The target was 4-oxalocrotonate tautomerase from Sphaerotilaceae.

Target sequence: MPILTVLIGALPSPALARDIAEDLLQATEGVLDKRRDLTSIALQFVPPAQWTVGGASLTTLARPTAFVEIRITDETNTKAQKARYIAAVHELLRARLGDLHPVSYVQIHDVRGAAWGWGGRTQDARAHRSDA

Starting binder: GRRVELTIVVFVPGRPLRFRDRRLTARRVDDDYLYTFRYRVDVSEARPVIRRVRRFFRRRARRRRARFRMFVFARRLR

Structure prediction before any mutation:
């Protein structure tokens, strides 16, 4: 059910992309209790020279950064789960990318169930019987 | 090749667990305390290490009737 969009400030590596996606699946399932088979992940590498942190490029900083966005249905995860997720995702990115810049963002979007969905149906429609 | 780097993250709710090893890093994350461990081991030793960390926290959490959550990430090394 969640959709993730991921930007990695590092040189492209299909193996790295695959490994990060699997780690994100583990975190999304394990920490947020979201189904793996409904978790969609789009991951892109951004050239280090085109990404700046604090006014300096990643080429100059000589370290990677990342931006992970995840959209979930509102009221389906607690504050504590979200805090653990942000921390766990930061740690897995550090493990995969090495010297990860501490200014790497993880953002969780709580989306109202009527405002998004999959398979052409809203999340509200999937959560409720449609006989009302 | 045959070496891996394990990153183990452990969340313990409430207050930090008491340890004799003062080098363990504990950081507040909302209502939890986060512990991070990194090990560089031969792949054959990865599962024993994971079990040892899990047992360590299980024993201490049980004394406080607390629960913990543990997540493991592995990166292949040369």
């Amino acid at each position: 059910m969640p959709i993730l969009t991921v930007l990695i400030g590092a040189l492209p590596s299909p193996a790295l992309a695959r490994d990060i996606a699997e780690d994100l699946l583990q975190a999304t399932e394990g920490v947020l209790d979201k189904r793996r088979d409904l978790t969609s992940i789009a991951l892109q590498f951004v050239p280090p020279a085109q990404w700046t942190v604090g006014g300096a490029s990643l080429t100059t900083l000589a370290r990677p950064t990342a931006f992970v966005e995840i959209r979930i249905t509102d009221e389906t995860n607690t504050k504590a789960q979200k805090a653990r997720y942000i921390a766990a995702v930061h740690e897995l990115l550090r493990a995969r990318l090495g010297d990860l810049h501490p200014v790497s963002y993880v953002q969780i979007h709580d989306v109202r169930g009527a405002a998004w969905g999959w398979g052409g149906r809203t999340q509200d429609a999937r959560a409720h019987r449609s006989d009302a | 090749g045959r070496r891996v780097e394990l990153t183990i993250v452990v969340f313990v709710p409430g207050r930090p667990l008491r340890f004799r090893d003062r080098r363990l890093t504990a950081r507040r994350v909302d209502d939890d305390y986060l512990y991070t461990f990194r090990y560089r081991v031969d792949v054959s030793e990865a599962r024993p290490v994971i079990r040892r960390v899990r047992r360590f926290f299980r024993r201490r959490a049980r004394r406080r009737r607390a629960r913990f959550r543990m997540f493991v990430f592995a990166r292949r090394l040369r």

All structures and changes in binding were predicted by computation, and none was confirmed by measurement.

## Step 1: L34W+F73A

The call for L34W+F73A was that predicted binding went down. In the starting binder, L34 on strand 3 grazed target A87, and F73 on strand 4 rested against target L92. The variant could not be placed reliably, so either the bulky tryptophan or the missing phenyl ring may have been responsible. The starting design remained the parent.

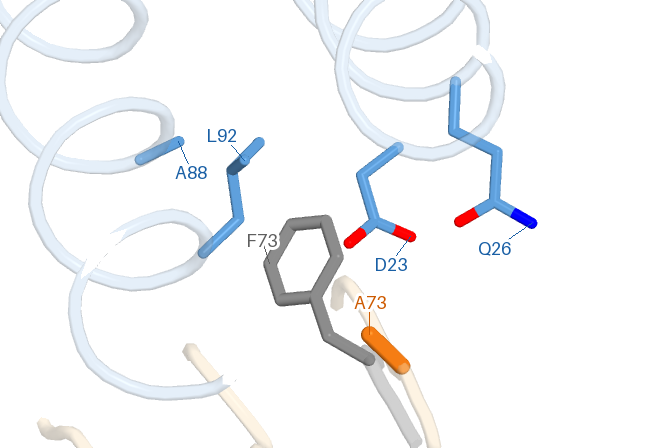
F73A, with the variant laid onto the parent's pose, showing the old side chain in gray, the new one in orange and target D23, Q26, A88 and L92 in blue. Throughout, dashed lines are the polar contacts of just the one model drawn; the text follows the consensus of the predictions, so the two can differ.

## Step 2: L34I

The modelled interface for L34I was likely worse than the parent's. Leucine had only brushed target A87, and the isoleucine variant had no dependable pose. Since the two residues are the same size, the loss suggested a sensitivity to shape, perhaps to branching next to the backbone. The mutation was dropped.

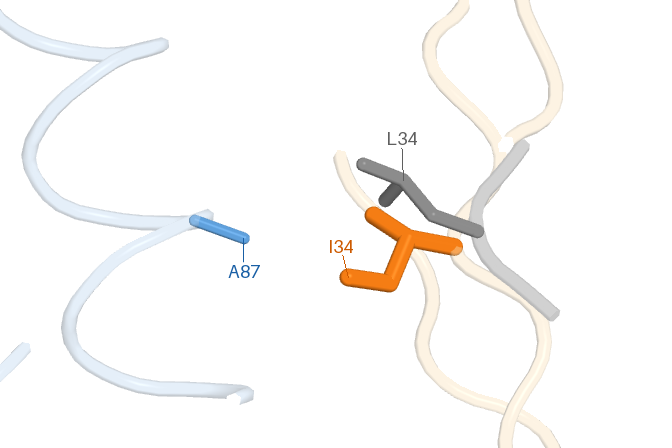
L34I beside target A87.

## Step 3: R69T+F71L

With R69T+F71L in place, the binder was predicted to outbind the parent. On strand 4, R69 had pressed against target R84, putting two positive charges together; threonine removed that pairing and just reached target G30. The smaller residue at binder position 71 kept target V31 and exchanged G30 for A27.

Elsewhere, binder T7 gained packing against target A95 and binder F11 against target A88, while binder R38 lost its salt bridge to target E91. Charge relief and a better hydrophobic fit were both plausible, but neither mutation was tested alone. Both were carried forward.

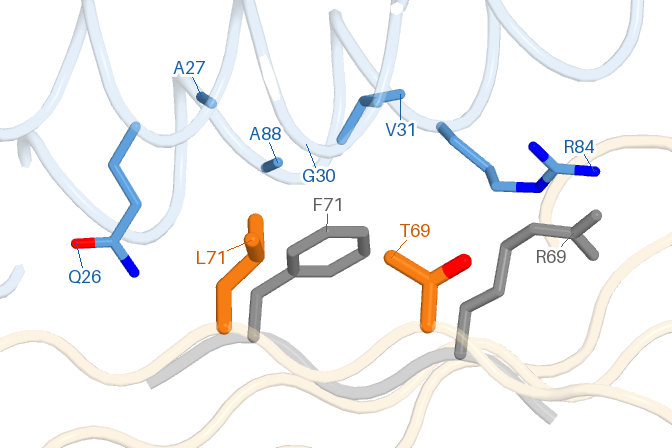
R69T+F71L among target Q26, A27, G30, V31, R84 and A88.

## Step 4: L34M

For L34M, the prediction was that binding went up. Where leucine had skimmed target A87, methionine lay against both A87 and E91, and binder L71 also picked up target Q26. A flexible, unbranched side chain probably reached farther along this target helix, covering the alanine methyl and the aliphatic part of the glutamate. L34M joined the parent.

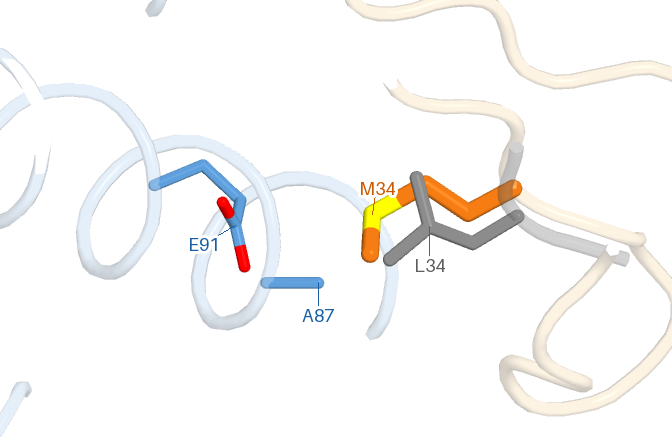
L34M with target A87 and E91.

## Step 5: V9H+F73Y

The computed interface for V9H+F73Y was likely far worse than the parent's. V9 on strand 1 had contacted target E91, and binder F73 had lain against target D23 and L92. No trustworthy pose emerged for the variant. Both mutations put polar groups on previously nonpolar side chains, which may have been costly to bury. Neither was kept.

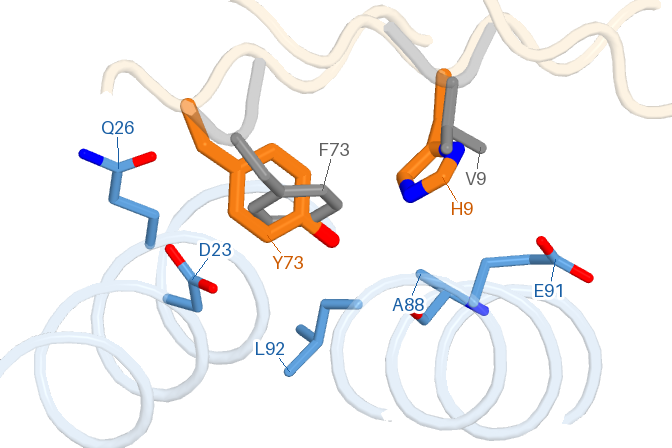
V9H+F73Y near target D23, Q26, A88, E91 and L92.

## Step 6: F11Y+D30E+D32F+A74Y

Carrying F11Y+D30E+D32F+A74Y, the binder was expected to fall far short of the parent. Binder D30 and D32 had formed salt bridges with target K79 and R84, respectively; their replacements kept only packing contacts. Y11 on strand 1 hydrogen-bonded to the target backbone at R84 and A88 but lost A87, and binder position 74 kept its backbone hydrogen bond to target R96. The lost charge pairs or the added aromatic bulk could have hurt, and the set was discarded.

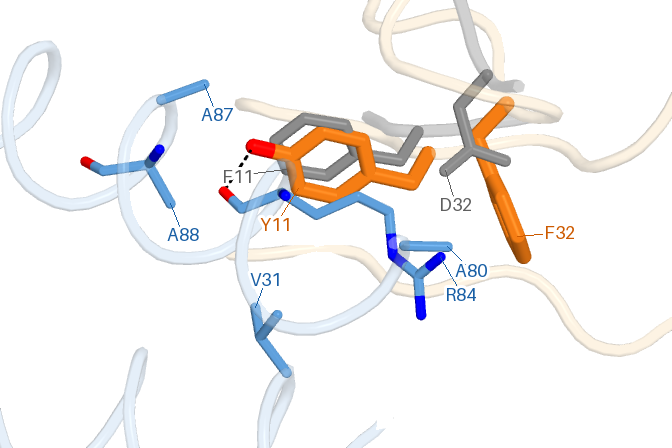
F11Y+D32F with target V31, A80, R84, A87 and A88.

## Step 7: R27E+R75P

The call for R27E+R75P was that predicted binding stayed flat. Both arginines were peripheral: R27 on strand 2 grazed target A87, and R75 on strand 4 grazed target A95 and R96. The glutamate made no lasting contact, and the proline still brushed target R96. Binder T69 gained packing with target G30, while binder F11 and D32 lost theirs with target A87 and R84, respectively. The parent was retained.

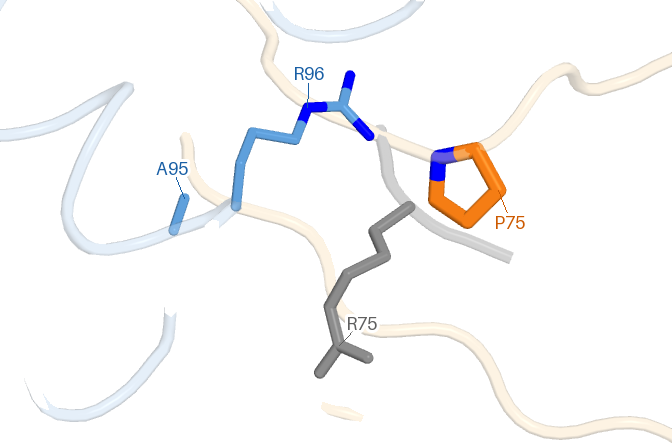
R75P next to target A95 and R96.

## Step 8: F37G

The modelled interface for F37G was likely far better than the parent's. Neither residue at this strand 3 position contacted the target consistently. Binder T69 settled against target G30, while binder V9, F11 and D32 lost packing with target E91, A87 and R84, respectively. These contacts did not explain the gain, though removing the ring might have let the sheet adjust its shape. F37G was carried forward.

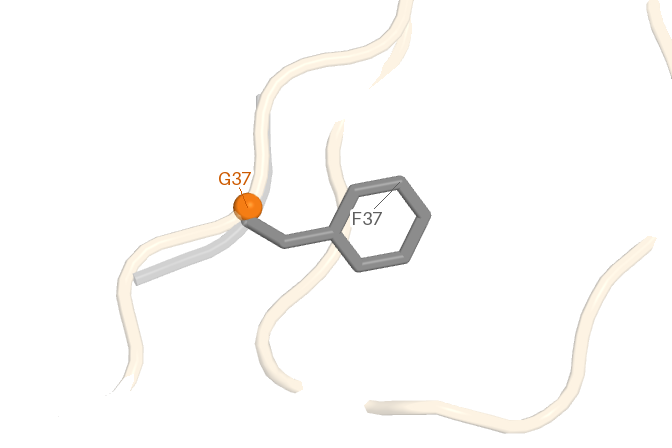
F37G, with no target residue close enough to be drawn.

## Step 9: V9S

With V9S in place, the binder was predicted to underperform the parent by a wide margin. Valine and serine both made only glancing contact with target E91, so the interface offered little explanation. Valine favors β-strands and supplies nonpolar packing, and serine may have left strand 1 less well supported. V9 stayed.

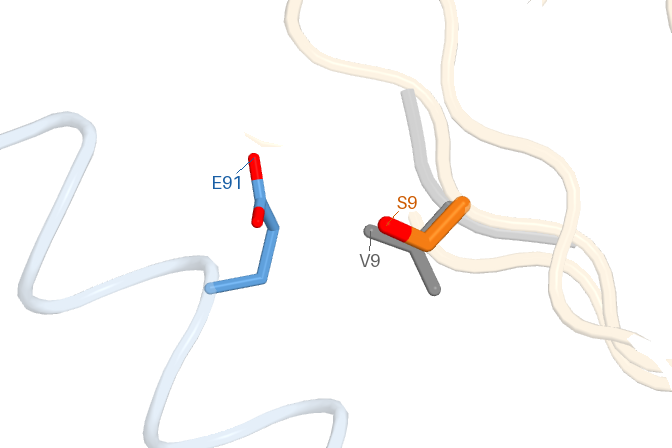
V9S beside target E91.

## Step 10: T7S+M34A+F73G+R75L

For T7S+M34A+F73G+R75L, computed binding went sharply down. In the parent, T7 met target A95, M34 covered target A87 and E91, and F73 lay against target D23 and L92; R75 was marginal. The variant had no reliable placement. Shortening three packing side chains at once probably removed too much surface, although the individual costs could not be separated. The set was dropped.

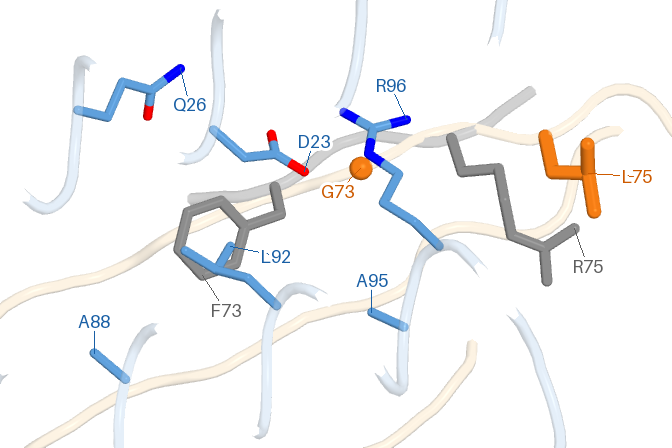
F73G+R75L with target D23, Q26, A88, L92, A95 and R96.

## Step 11: F11Q

The predicted interface for F11Q was likely worse than the parent's. Phenylalanine had covered target R84 and A88. Glutamine stayed against target R84 and hydrogen-bonded to its side chain and backbone, but gave up A88. The new bonds apparently did not repay the loss of a ring over the alanine and the arginine's hydrocarbon stem. F11 was retained.

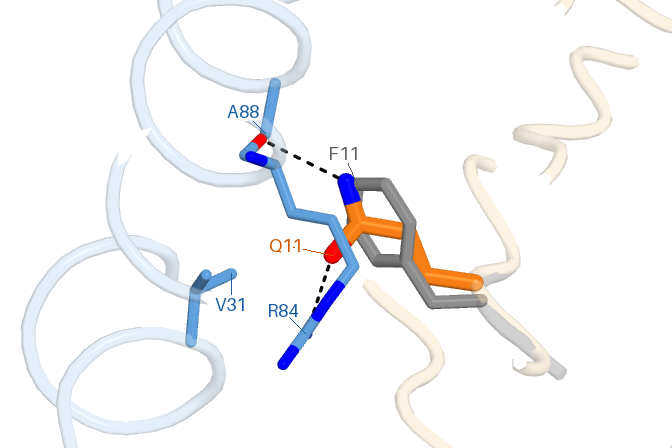
F11Q among target V31, R84 and A88.

## Step 12: V29Y+M34V

With V29Y+M34V, the binder was modelled as binding far more weakly than the parent. V29 on strand 2 had sat against target A83 and A87; tyrosine instead reached target A87, H90 and E91, hydrogen-bonding to the last. Binder V34 only skimmed target E91.

The pose shifted, breaking the salt bridge from binder D30 to target K79 and the packing of binder T69 and L71 against target G30 and Q26. Binder T36 gained a hydrogen bond to target E91, but binder R27 came near the like-charged target R94. The new bonds seemed a poor trade for the original fit, and neither mutation was kept.

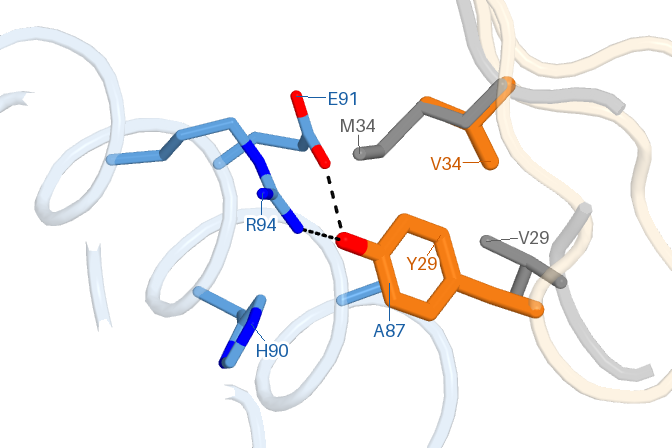
V29Y+M34V with target A87, H90, E91 and R94, the old binder laid onto the new pose.

## Step 13: R60A

The call for R60A was essentially no change in predicted binding. This position on the binder's helix had no persistent target contact as either arginine or alanine, which fitted the neutral result. Binder V9 regained packing against target E91 without evident benefit. The parent stood.

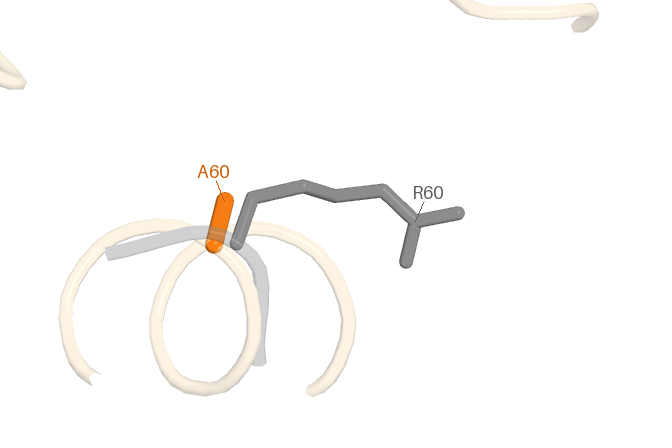
R60A, with no target residue near enough to show.

## Step 14: F19V

The computed interface for F19V was likely on a par with the parent's. Neither side chain at this binder loop position engaged the target steadily, and the only gain was again binder V9 against target E91. The ring seemed dispensable for the interface, but the mutation was not adopted.

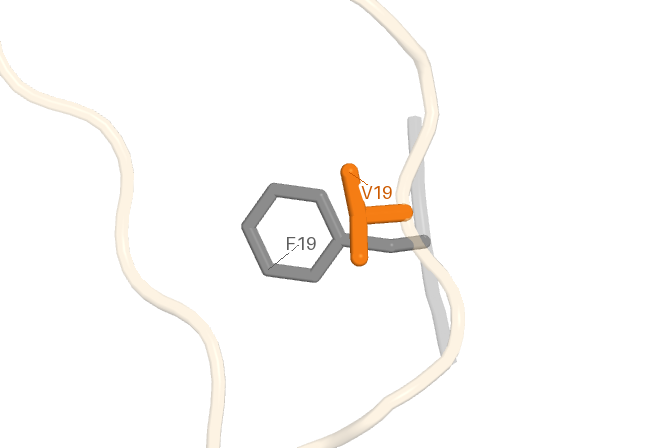
F19V, with no target residue within drawing range.

## Step 15: F11Y+M34F+T36V+L71F

With F11Y+M34F+T36V+L71F in place, the binder was predicted to trail the parent badly. Binder F11 had covered target R84 and A88, binder M34 target A87 and E91, and binder L71 target Q26 and A27; binder T36 only grazed target E91. The variant could not be positioned with confidence. Enlarging three side chains that already met the target's helices may have crowded the interface. All four mutations were discarded.

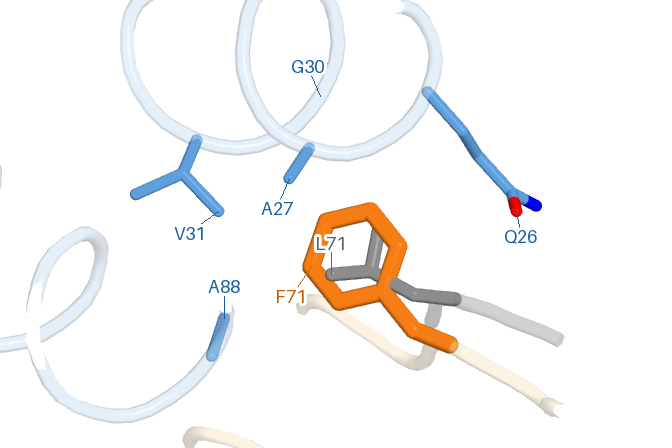
L71F near target Q26, A27, G30, V31 and A88.

## Step 16: E5S

For E5S, expected binding was flat. E5 on strand 1 had just reached target A95, and serine made no regular contact, while binder V9 again closed on target E91. The glutamate appeared to contribute little from the edge of the site. The parent was unchanged.

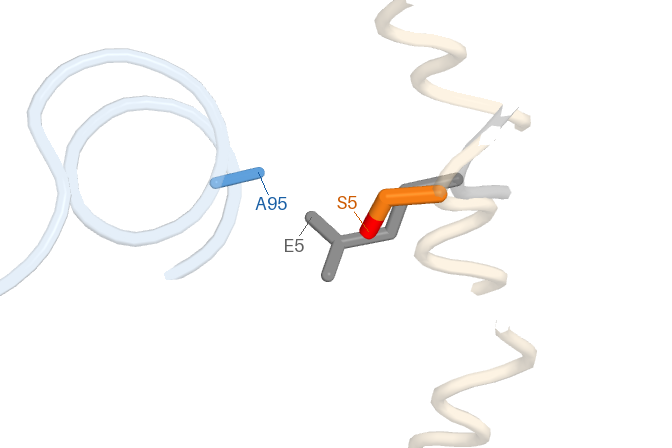
E5S beside target A95.

## Step 17: M34L+A74Y

The modelled interface for M34L+A74Y was likely much worse than the parent's. Leucine at binder position 34 kept target A87 but lost E91, which formed a salt bridge with binder R27. Binder Y74 preserved the backbone hydrogen bond to target R96 and added no contact. The loss agreed with the preference for methionine in step 4, though tyrosine may also have contributed. The pair was dropped.

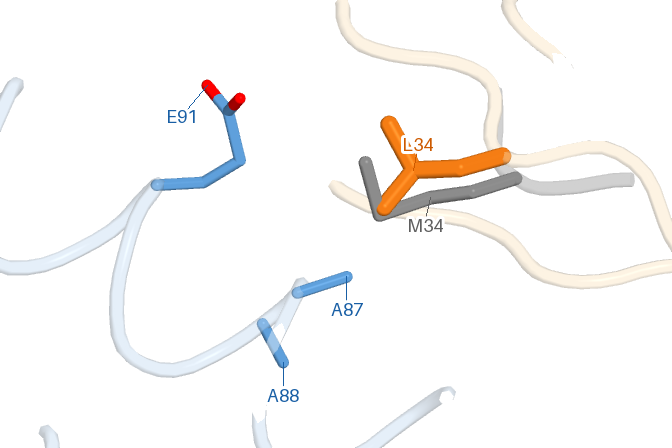
M34L with target A87, A88 and E91.

## Step 18: D30A+D32S+T36V+A74V

Carrying D30A+D32S+T36V+A74V, the binder was predicted to outbind the parent. In the binder loop, A30 gave up the salt bridge to target K79 and moved its packing from target A83 to A80. Binder S32 only brushed target R84, but neighboring D31 took over that salt bridge. Binder V36 packed against target E91, which threonine had merely grazed, and binder V74 kept the backbone hydrogen bond to target R96.

Fewer clustered acids and more nonpolar packing could both have helped, but no single mutation could be credited. All four were kept.

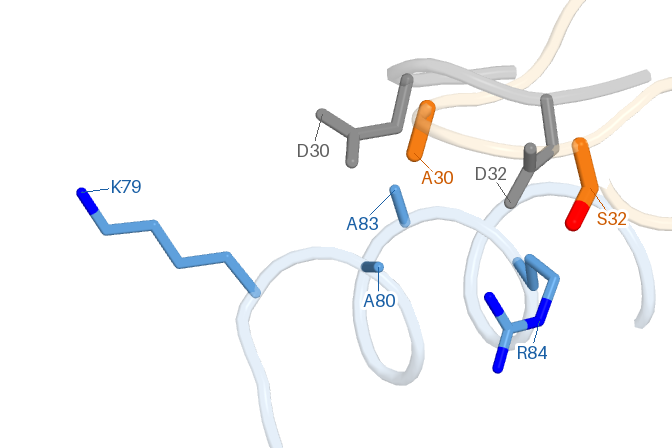
D30A+D32S with target K79, A80, A83 and R84.

## Final design

The best design came from step 18 and carried D30A+D32S+L34M+T36V+F37G+R69T+F71L+A74V. Its interface was modelled with confidence, and its predicted binding was far better than that of the starting binder.

Final binder: GRRVELTIVVFVPGRPLRFRDRRLTARRVADSYMYVGRYRVDVSEARPVIRRVRRFFRRRARRRRARFTMLVFVRRLR

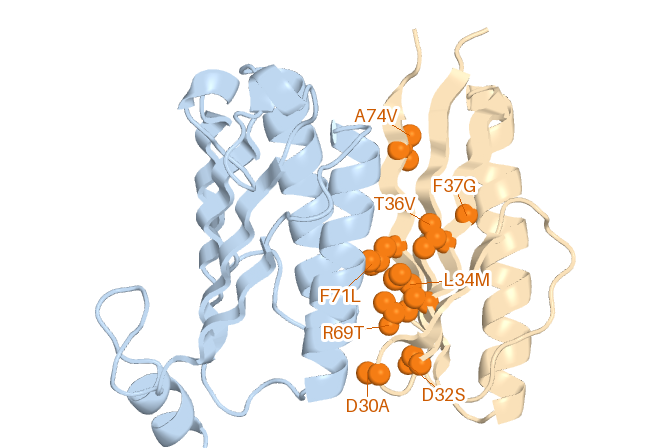
The whole final complex, with the target in pale blue, the binder in pale orange and side chains that differ from the start as orange spheres.

## What the predictions favored

The predictions favored a binder sheet laying mostly nonpolar side chains across the target's helices. Along target A80 to A95, the binder offered a compact V29 over A83, R84 and A87, an aromatic F11 over R84 and A88, and a flexible M34 over A87 and E91. Binder A30, V36 and T7 extended this surface to target A80, E91 and A95, respectively. Single mutations supported methionine over leucine and leucine over isoleucine at binder position 34, and phenylalanine over glutamine at 11.

On strand 4, the favored combination was a small, neutral T69 against target G30, L71 against target Q26 and A27, and the F73 ring against target D23 and L92. Every variant replacing F73 fared worse, though always alongside other mutations. Binder V72 and V74 supplied backbone hydrogen bonds to target Q26 and R96. Salt bridges joined binder D31 to target R84 and binder R38 to target E91, despite the nearby target R94, while the bridge to target K79 proved dispensable. Valine over serine at binder position 9 and glycine over phenylalanine at 37 mattered greatly, for reasons the contacts did not reveal.

The predictions argued against trading the F11 ring for a polar side chain. More tentatively, because those mutations came in groups, they argued against a positive charge facing target R84, against trimming the main packing residues, and against adding bulky aromatics to the binding face.